Designing a minibinder for an IS200-like transposase domain

The target is a transposase IS200-like domain-containing protein from Gammaproteobacteria, and the sequence used here may be just one domain of it.

Target sequence: MKDRNSSILIENINCLTTAFRSVRNQIPFKTIALVVLPDHLHTLWELPKNDSNYSLRWRLIKTYFSKSLINSGVLLSKNKRGEYSLWQRRFWEHRIRNEVDLTTHINYIHYNPVKHKLVNLASDWQYSSIHRYIRQGIISENWGGIRDLRGNFGEEY

The binder is an 89-residue miniprotein.

Starting design: MSRDSRSGFFGRDDEDDEAALLAYLKGFARQIAGRAPREREELIAEFIERIKGLTPREMRRILRVARRVFSPDEFAEFVRILRRRLRRR

Structure prediction before any mutation:
């Protein structure tokens, strides 16, 4: 079981942001949705039609982030495969195809902090792409409360 | 250049903003497809109420994406409702 008290991602969000930017500059991707929780993240990417290697992008992101933490003095542990054990592999590779389930996945990502009981309203979580959606008028700032079963996700959790 | 994580990661980014808008509007177009005219107008009006306070740049982006995603009739209806709601002041 992962360390539930770890906040390594949000405590080092600048390092994570830099890692994402560095990889994106090398191997393009667009972030449709992203939420960063204290010790894991959920994301949905749009990848180029001729380059769908999400595993390479993720490996590079993890490597750059981990090296940045080590250089700053943060102690990290590795699993049996030499991978830092705090990473959770919950992200989506998706090409834009007018899929109805796209909206469901976006809403799932943005609702996740409420599902984990970190906040009572999705827009109260600072480390979320939901603010990008709210700014553009796509989602109401009141979307995603504890009792909001009217959203396009149906999953209780 | 990004000065902190929030301005570059969760803040404005033209490519990610457009990708997010495109993905959502494709889903919205499917949601309104086949709806009765009154239901479609209500859904469009609700969306427009959320966007009417945006900057001219953001509004142009929405219109550009909507033009590509909506059918011509849906886009014309969207623009008609948008113009009506902007005059409410």
């Amino acid at each position: 079981m992962k360390d539930r008290n770890s906040s390594i991602l949000i405590e080092n969000i600048n390092c994570l942001t830099t890692a994402f930017r560095s990889v994106r500059n090398q191997i393009p991707f667009k972030t449709i949705a992203l939420v960063v929780l204290p010790d894991h993240l959920h994301t949905l990417w749009e990848l180029p039609k001729n380059d769908s290697n999400y595993s390479l992008r993720w490996r590079l992101i993890k490597t750059y982030f981990s090296k940045s933490l080590i250089n700053s003095g943060v102690l990290l542990s590795k699993n049996k495969r030499g991978e830092y054990s705090l990473w959770q592999r919950r992200f989506w590779e998706h090409r834009i195809r007018n899929e109805v389930d796209l909206t469901t996945h976006i809403n799932y990502i943005h609702y996740n902090p409420v599902k984990h009981k970190l906040v009572n309203l999705a827009s109260d979580w600072q480390y979320s792409s939901i603010h990008r959606y709210i700014r553009q008028g796509i989602i109401s700032e009141n979307w995603g409360g504890i009792r909001d079963l009217r959203g396009n996700f149906g999953e209780e959790y | 250049m990004s000065r902190d994580s929030r301005s570059g990661f969760f803040g404005r980014d033209d490519e990610d903003d457009e990708a997010a808008l495109l993905a959502y509007l494709k889903g919205f177009a499917r949601q309104i497809a086949g709806r009765a005219p009154r239901e479609r107008e209500e859904l469009i009006a609700e969306f427009i109420e959320r966007i009417k306070g945006l900057t001219p740049r953001e509004m142009r982006r929405i219109l550009r994406v909507a033009r590509r995603v909506f059918s011509p009739d849906e886009f014309a209806e969207f623009v008609r409702i948008l113009r009506r709601r902007l005059r409410r002041r």

The site spans helices, strands and loops. It includes a hydrophobic patch around target I13, F20 and L34, the basic side chains of target R24, K30, R132 and R135, and a loop following target Q136. Every structure and binding outcome here is computed rather than measured. Each candidate is built from, and compared with, the best design so far, called the reference.

1. The model's verdict on F to Q at position 9 is weaker binding. F9 sits in the binder's opening loop and rests against target I13, L16, T17, F20 and L34. The variant has no reliable pose, but polar glutamine is probably a poor substitute for an aromatic ring on such a greasy surface.

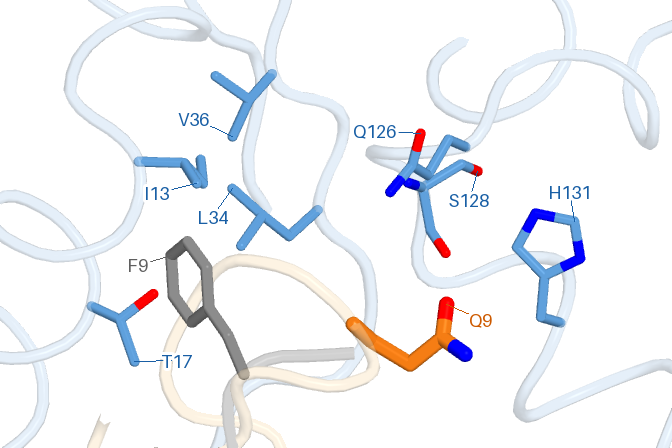
F to Q at position 9, laid onto the reference pose near target I13, T17 and L34, with the old side chain gray, the new one orange and target residues blue. These views use one predicted model apiece and draw its polar contacts as dashes; only those that persist from model to model count as bonds in the text.

2. When D to E at position 17 and R to K at position 50 are modeled, the complex is destabilized. In helix 1, D17 forms salt bridges with target R132 and R135, while the longer glutamate keeps only the bridge to R135. In helix 2, R50 hydrogen-bonds to the backbone of target G137 and I138, while lysine finds no lasting partner. The binder also shifts, and either swap could be responsible.

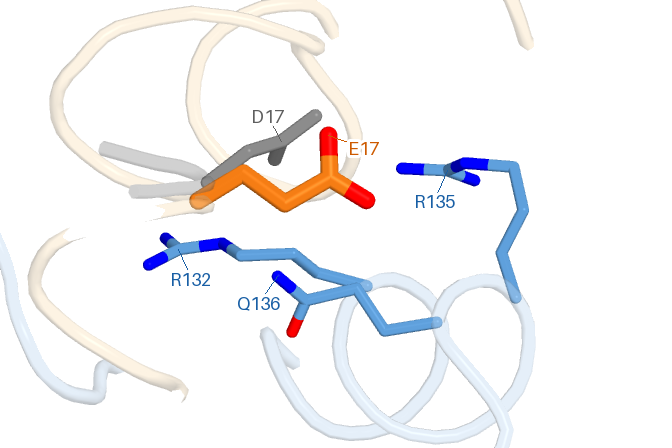
D to E at position 17, beside target R132, R135 and Q136.

3. This candidate carries G to Q at position 11 and D to Y at position 16, and is predicted to be much the weaker binder. G11, in the loop, only grazes the target. D16, in helix 1, pairs with target R24 and R132 and hydrogen-bonds to the backbone of target T31. No dependable pose emerges. Losing that charge is a plausible cause, though replacing glycine could also hinder the loop.

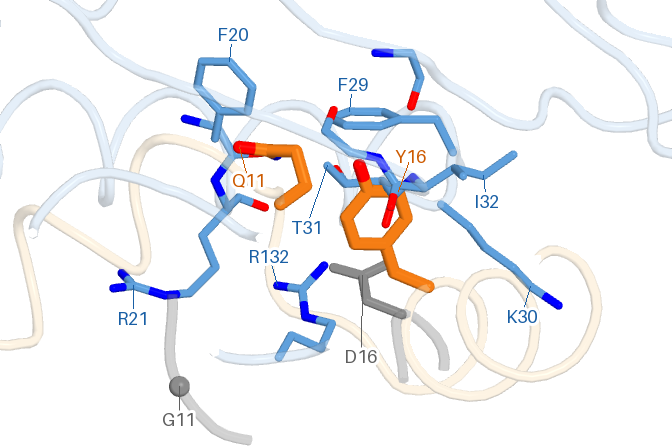
D to Y at position 16 and G to Q at position 11, laid onto the reference pose near target F20, T31 and R132.

4. If you swap A to D at position 19 and F to K at position 47, predicted binding falls sharply. A19 in helix 1 lies against target K30, and F47 in helix 2 brushes target G137 and I138. The model cannot place the variant with confidence. Aspartate might seem a match for K30, but target E46 is also nearby, and the two swaps cannot be judged separately.

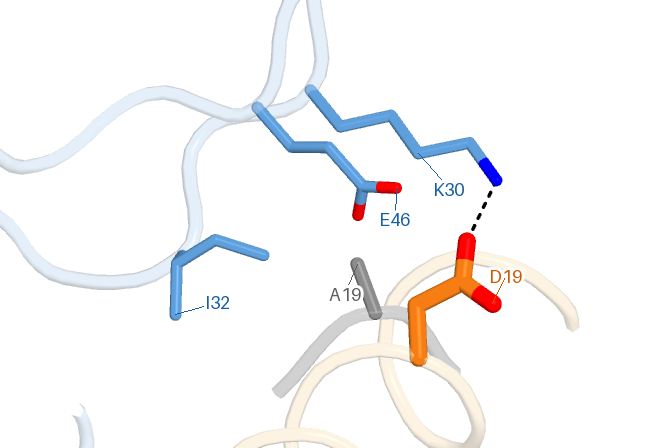
A to D at position 19, with target K30, I32 and E46.

5. With D to A at position 4, the binder is a comparable hit to the reference in the model. Neither side chain holds a steady contact from this spot in the opening loop, which likely explains the indifference. The swap is not kept.

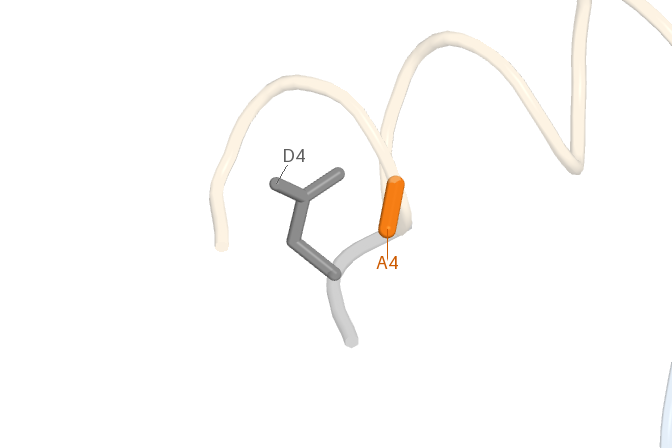
D to A at position 4, with the old binder laid onto the new pose and no target residue close enough to draw.

6. The next swaps are G to F at position 8 and F to E at position 47, and the predicted outcome is a steep decline. Loop residue G8 has no stable contact, F47 has only a light one, and the variant's pose is uncertain. The contacts explain little, though a bulky ring could crowd the loop and a new charge could disturb helix 2.

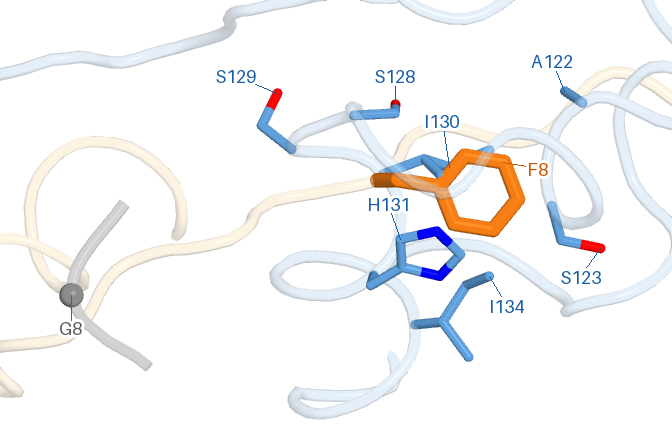
G to F at position 8, laid onto the reference pose near target S128, S129 and H131.

7. For R to E at position 30 and I to E at position 51, the model reports greatly impaired binding. Binder R30, in helix 1, skims target E99 and V100, while I51, in helix 2, leans on target G137. There is no trustworthy pose to inspect. One glutamate may repel E99, and the other may leave a charge where a nonpolar side chain fitted.

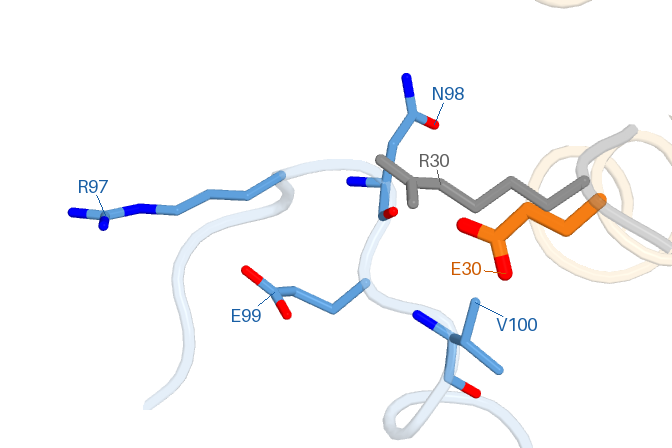
R to E at position 30, laid onto the reference pose near target E99 and V100.

8. Modeling R to K at position 6 and L to I at position 54 gives a more stable complex. Both are loop positions. R6 touches target Q126, whereas lysine has no regular partner. L54 sits against target Q136, whereas isoleucine only grazes target R135, Q136 and G137. Contacts are lost elsewhere too, so they do not explain the gain. Both swaps enter the reference.

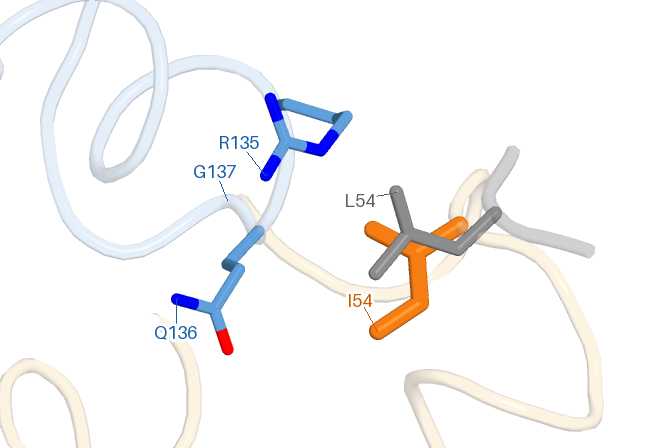
L to I at position 54, beside target R135, Q136 and G137.

9. The variant with E to Q at position 58 is predicted to be the stronger binder. This helix 3 residue gives up a salt bridge with target R135, and instead hydrogen-bonds to that residue's backbone and nestles against target Q136. Unlike a carboxylate, an amide can donate a hydrogen bond, which may suit this exposed backbone. Binder Y24 also gains contacts with target T103 and I106. The swap is carried forward.

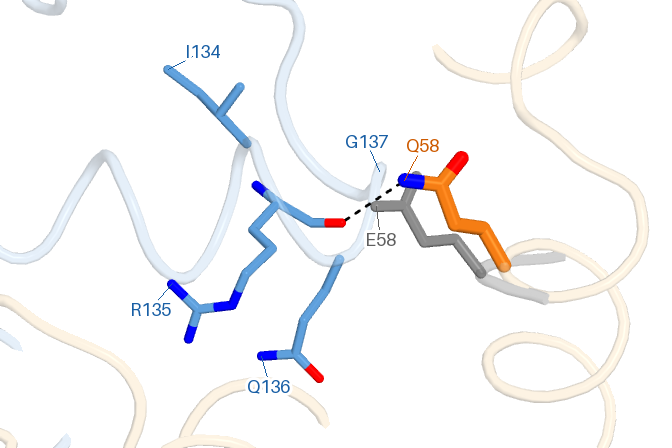
E to Q at position 58, with the old binder laid onto the new pose, near target R135 and Q136.

10. Swap A to K at position 19 and A to L at position 23, and expected binding drops steeply. These helix 1 alanines face target K30 and I32, respectively. The variant has no convincing pose. Larger side chains may hold the helix away from the surface, and lysine would also put a like charge beside K30.

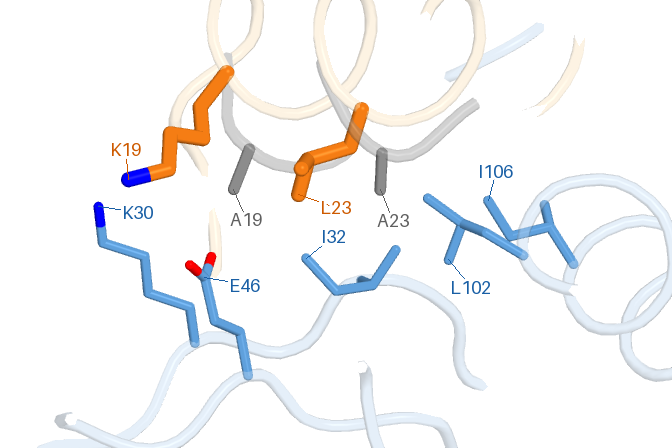
A to K at position 19 and A to L at position 23, with target K30, I32 and E46.

11. With R to E at position 12 and L to I at position 21, the binder is a far weaker predicted hit. Loop residue R12 lies against target R135 despite their like charges, yet glutamate barely reaches it and forms no salt bridge. In helix 1, position 21 trades target I138 for Q136. Binder G8 and F9 lose backbone hydrogen bonds to target R132, and binder F10 leaves target I13. These losses may outweigh new contacts, including a salt bridge from binder K26 to target E99.

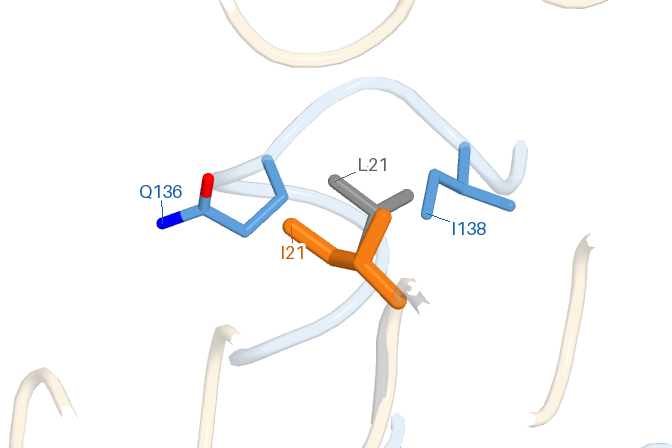
L to I at position 21, with target Q136 and I138.

12. Here the swaps are D to S at position 16 and A to Y at position 20, and the computed result is a large decline. The model finds no firm pose. Serine cannot reproduce the salt bridges from D16 to target R24 and R132, and tyrosine may be too big where A20, in helix 1, meets target Y133. Either could account for the drop.

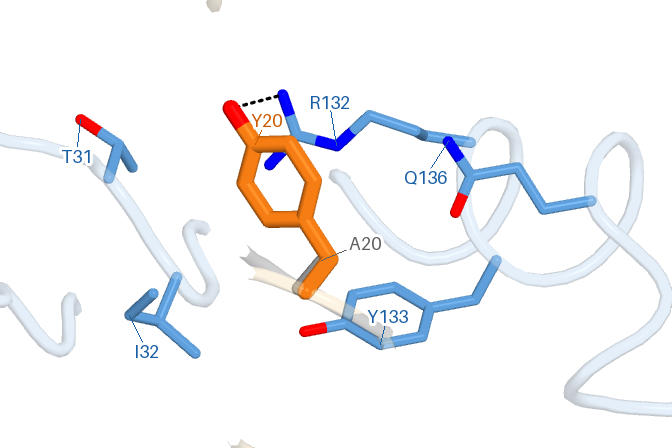
A to Y at position 20, near target I32, R132 and Y133.

13. For E to T at position 15 and L to F at position 21, the model returns much poorer binding. Threonine touches target K30 but gives up the salt bridge from E15 to target R24. Phenylalanine keeps target I138 and adds Q136, while binder G8 loses its backbone bond to target R132. The missing charge pair is one suspect, and the fit of a larger ring in helix 1 is another.

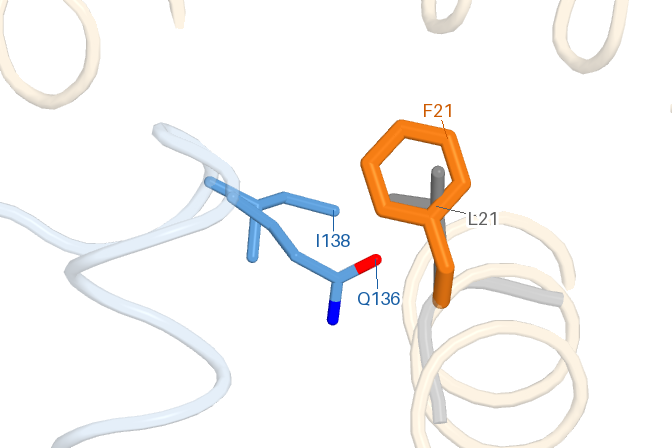
L to F at position 21, with target Q136 and I138.

14. When F to H at position 9 and D to K at position 17 are modeled, the complex is strongly destabilized. No credible pose results. Histidine brings a more polar ring to the hydrophobic patch, echoing the glutamine of candidate 1. Lysine replaces the acidic partner of target R135 with a like charge, so both swaps probably carry a cost.

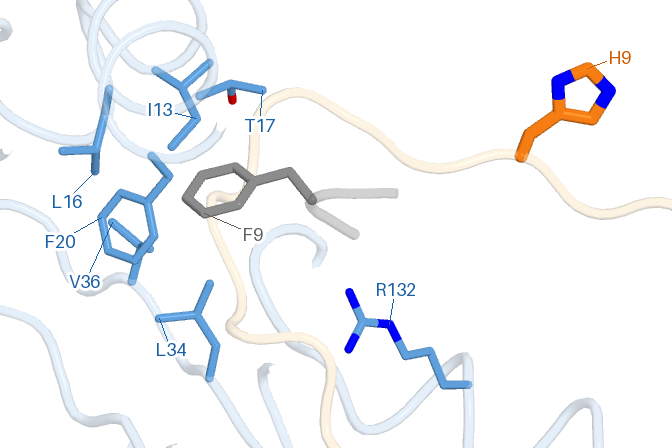
F to H at position 9, laid onto the reference pose near target I13, F20 and L34.

15. This variant has F to Q at position 47 and R to Q at position 50, and is the stronger binder in the model. In the current reference, F47 rests on target I138 and R50 hardly touches target S140. Now Q47 hydrogen-bonds to the backbone of I138, while Q50 bonds to the backbone of S140 and lies against S140 and target W143. Neutral amides seem to suit this loop, although neither swap is tested alone. Both join the reference.

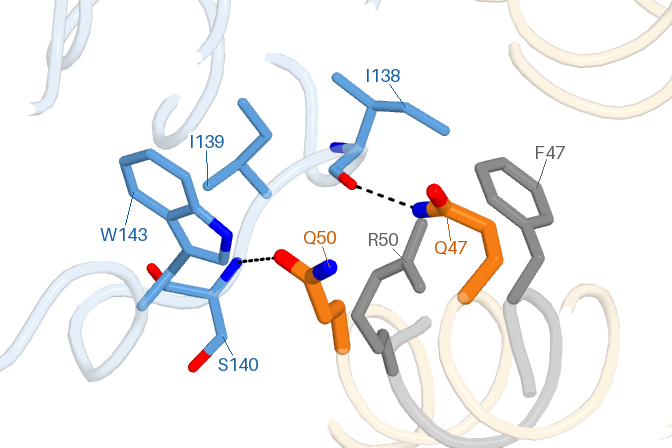
F to Q at position 47 and R to Q at position 50, along target I138, I139, S140 and W143.

16. If you swap G to H at position 27 and Q to F at position 50, predicted binding plunges. G27, in helix 1, just touches target E99, L102 and T103, so histidine may lack room. Phenylalanine cannot make the side-chain hydrogen bond that Q50 offers target S140. With no secure pose, both explanations remain tentative.

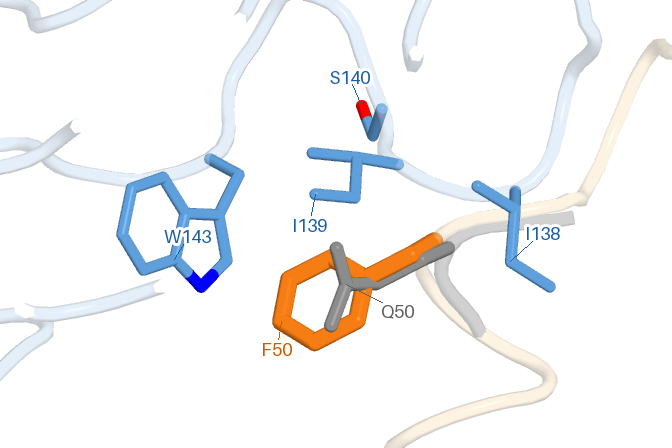
Q to F at position 50, laid onto the reference pose near target S140 and W143.

Candidate 15 is the best design overall, with a confidently modeled interface and far better predicted binding than the start. It carries K6, Q47, Q50, I54 and Q58.

Final design: MSRDSKSGFFGRDDEDDEAALLAYLKGFARQIAGRAPREREELIAEQIEQIKGITPRQMRRILRVARRVFSPDEFAEFVRILRRRLRRR

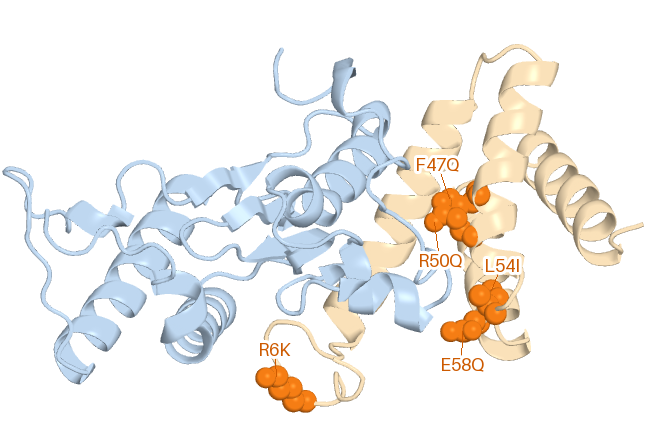
The final complex, with the target pale blue, the binder pale orange and side chains that differ from the start shown as orange spheres.

What does this target want? The predictions favor a hydrophobic ring at binder position 9, with F10 beside it, covering the patch around target L34. They favor acidic residues at binder positions 13, 15, 16 and 17, facing target R24, R132 and R135. Along helix 1, they favor small residues at 19, 20, 23 and 27, L21 against target I138, and Y24 among target T103, I106 and Y133. Glutamines at binder positions 47, 50 and 58 supply hydrogen bonds to the target backbone at I138, S140 and R135.

The predictions argue against polar residues at binder position 9, removing the acidic side chains from helix 1, enlarging its small residues, and placing charges at 47 or 51 or a glutamate at 30. Only the effects at positions 9 and 58, and the indifference at 4, come from single swaps. The rest is inferred from paired swaps and modeled contacts.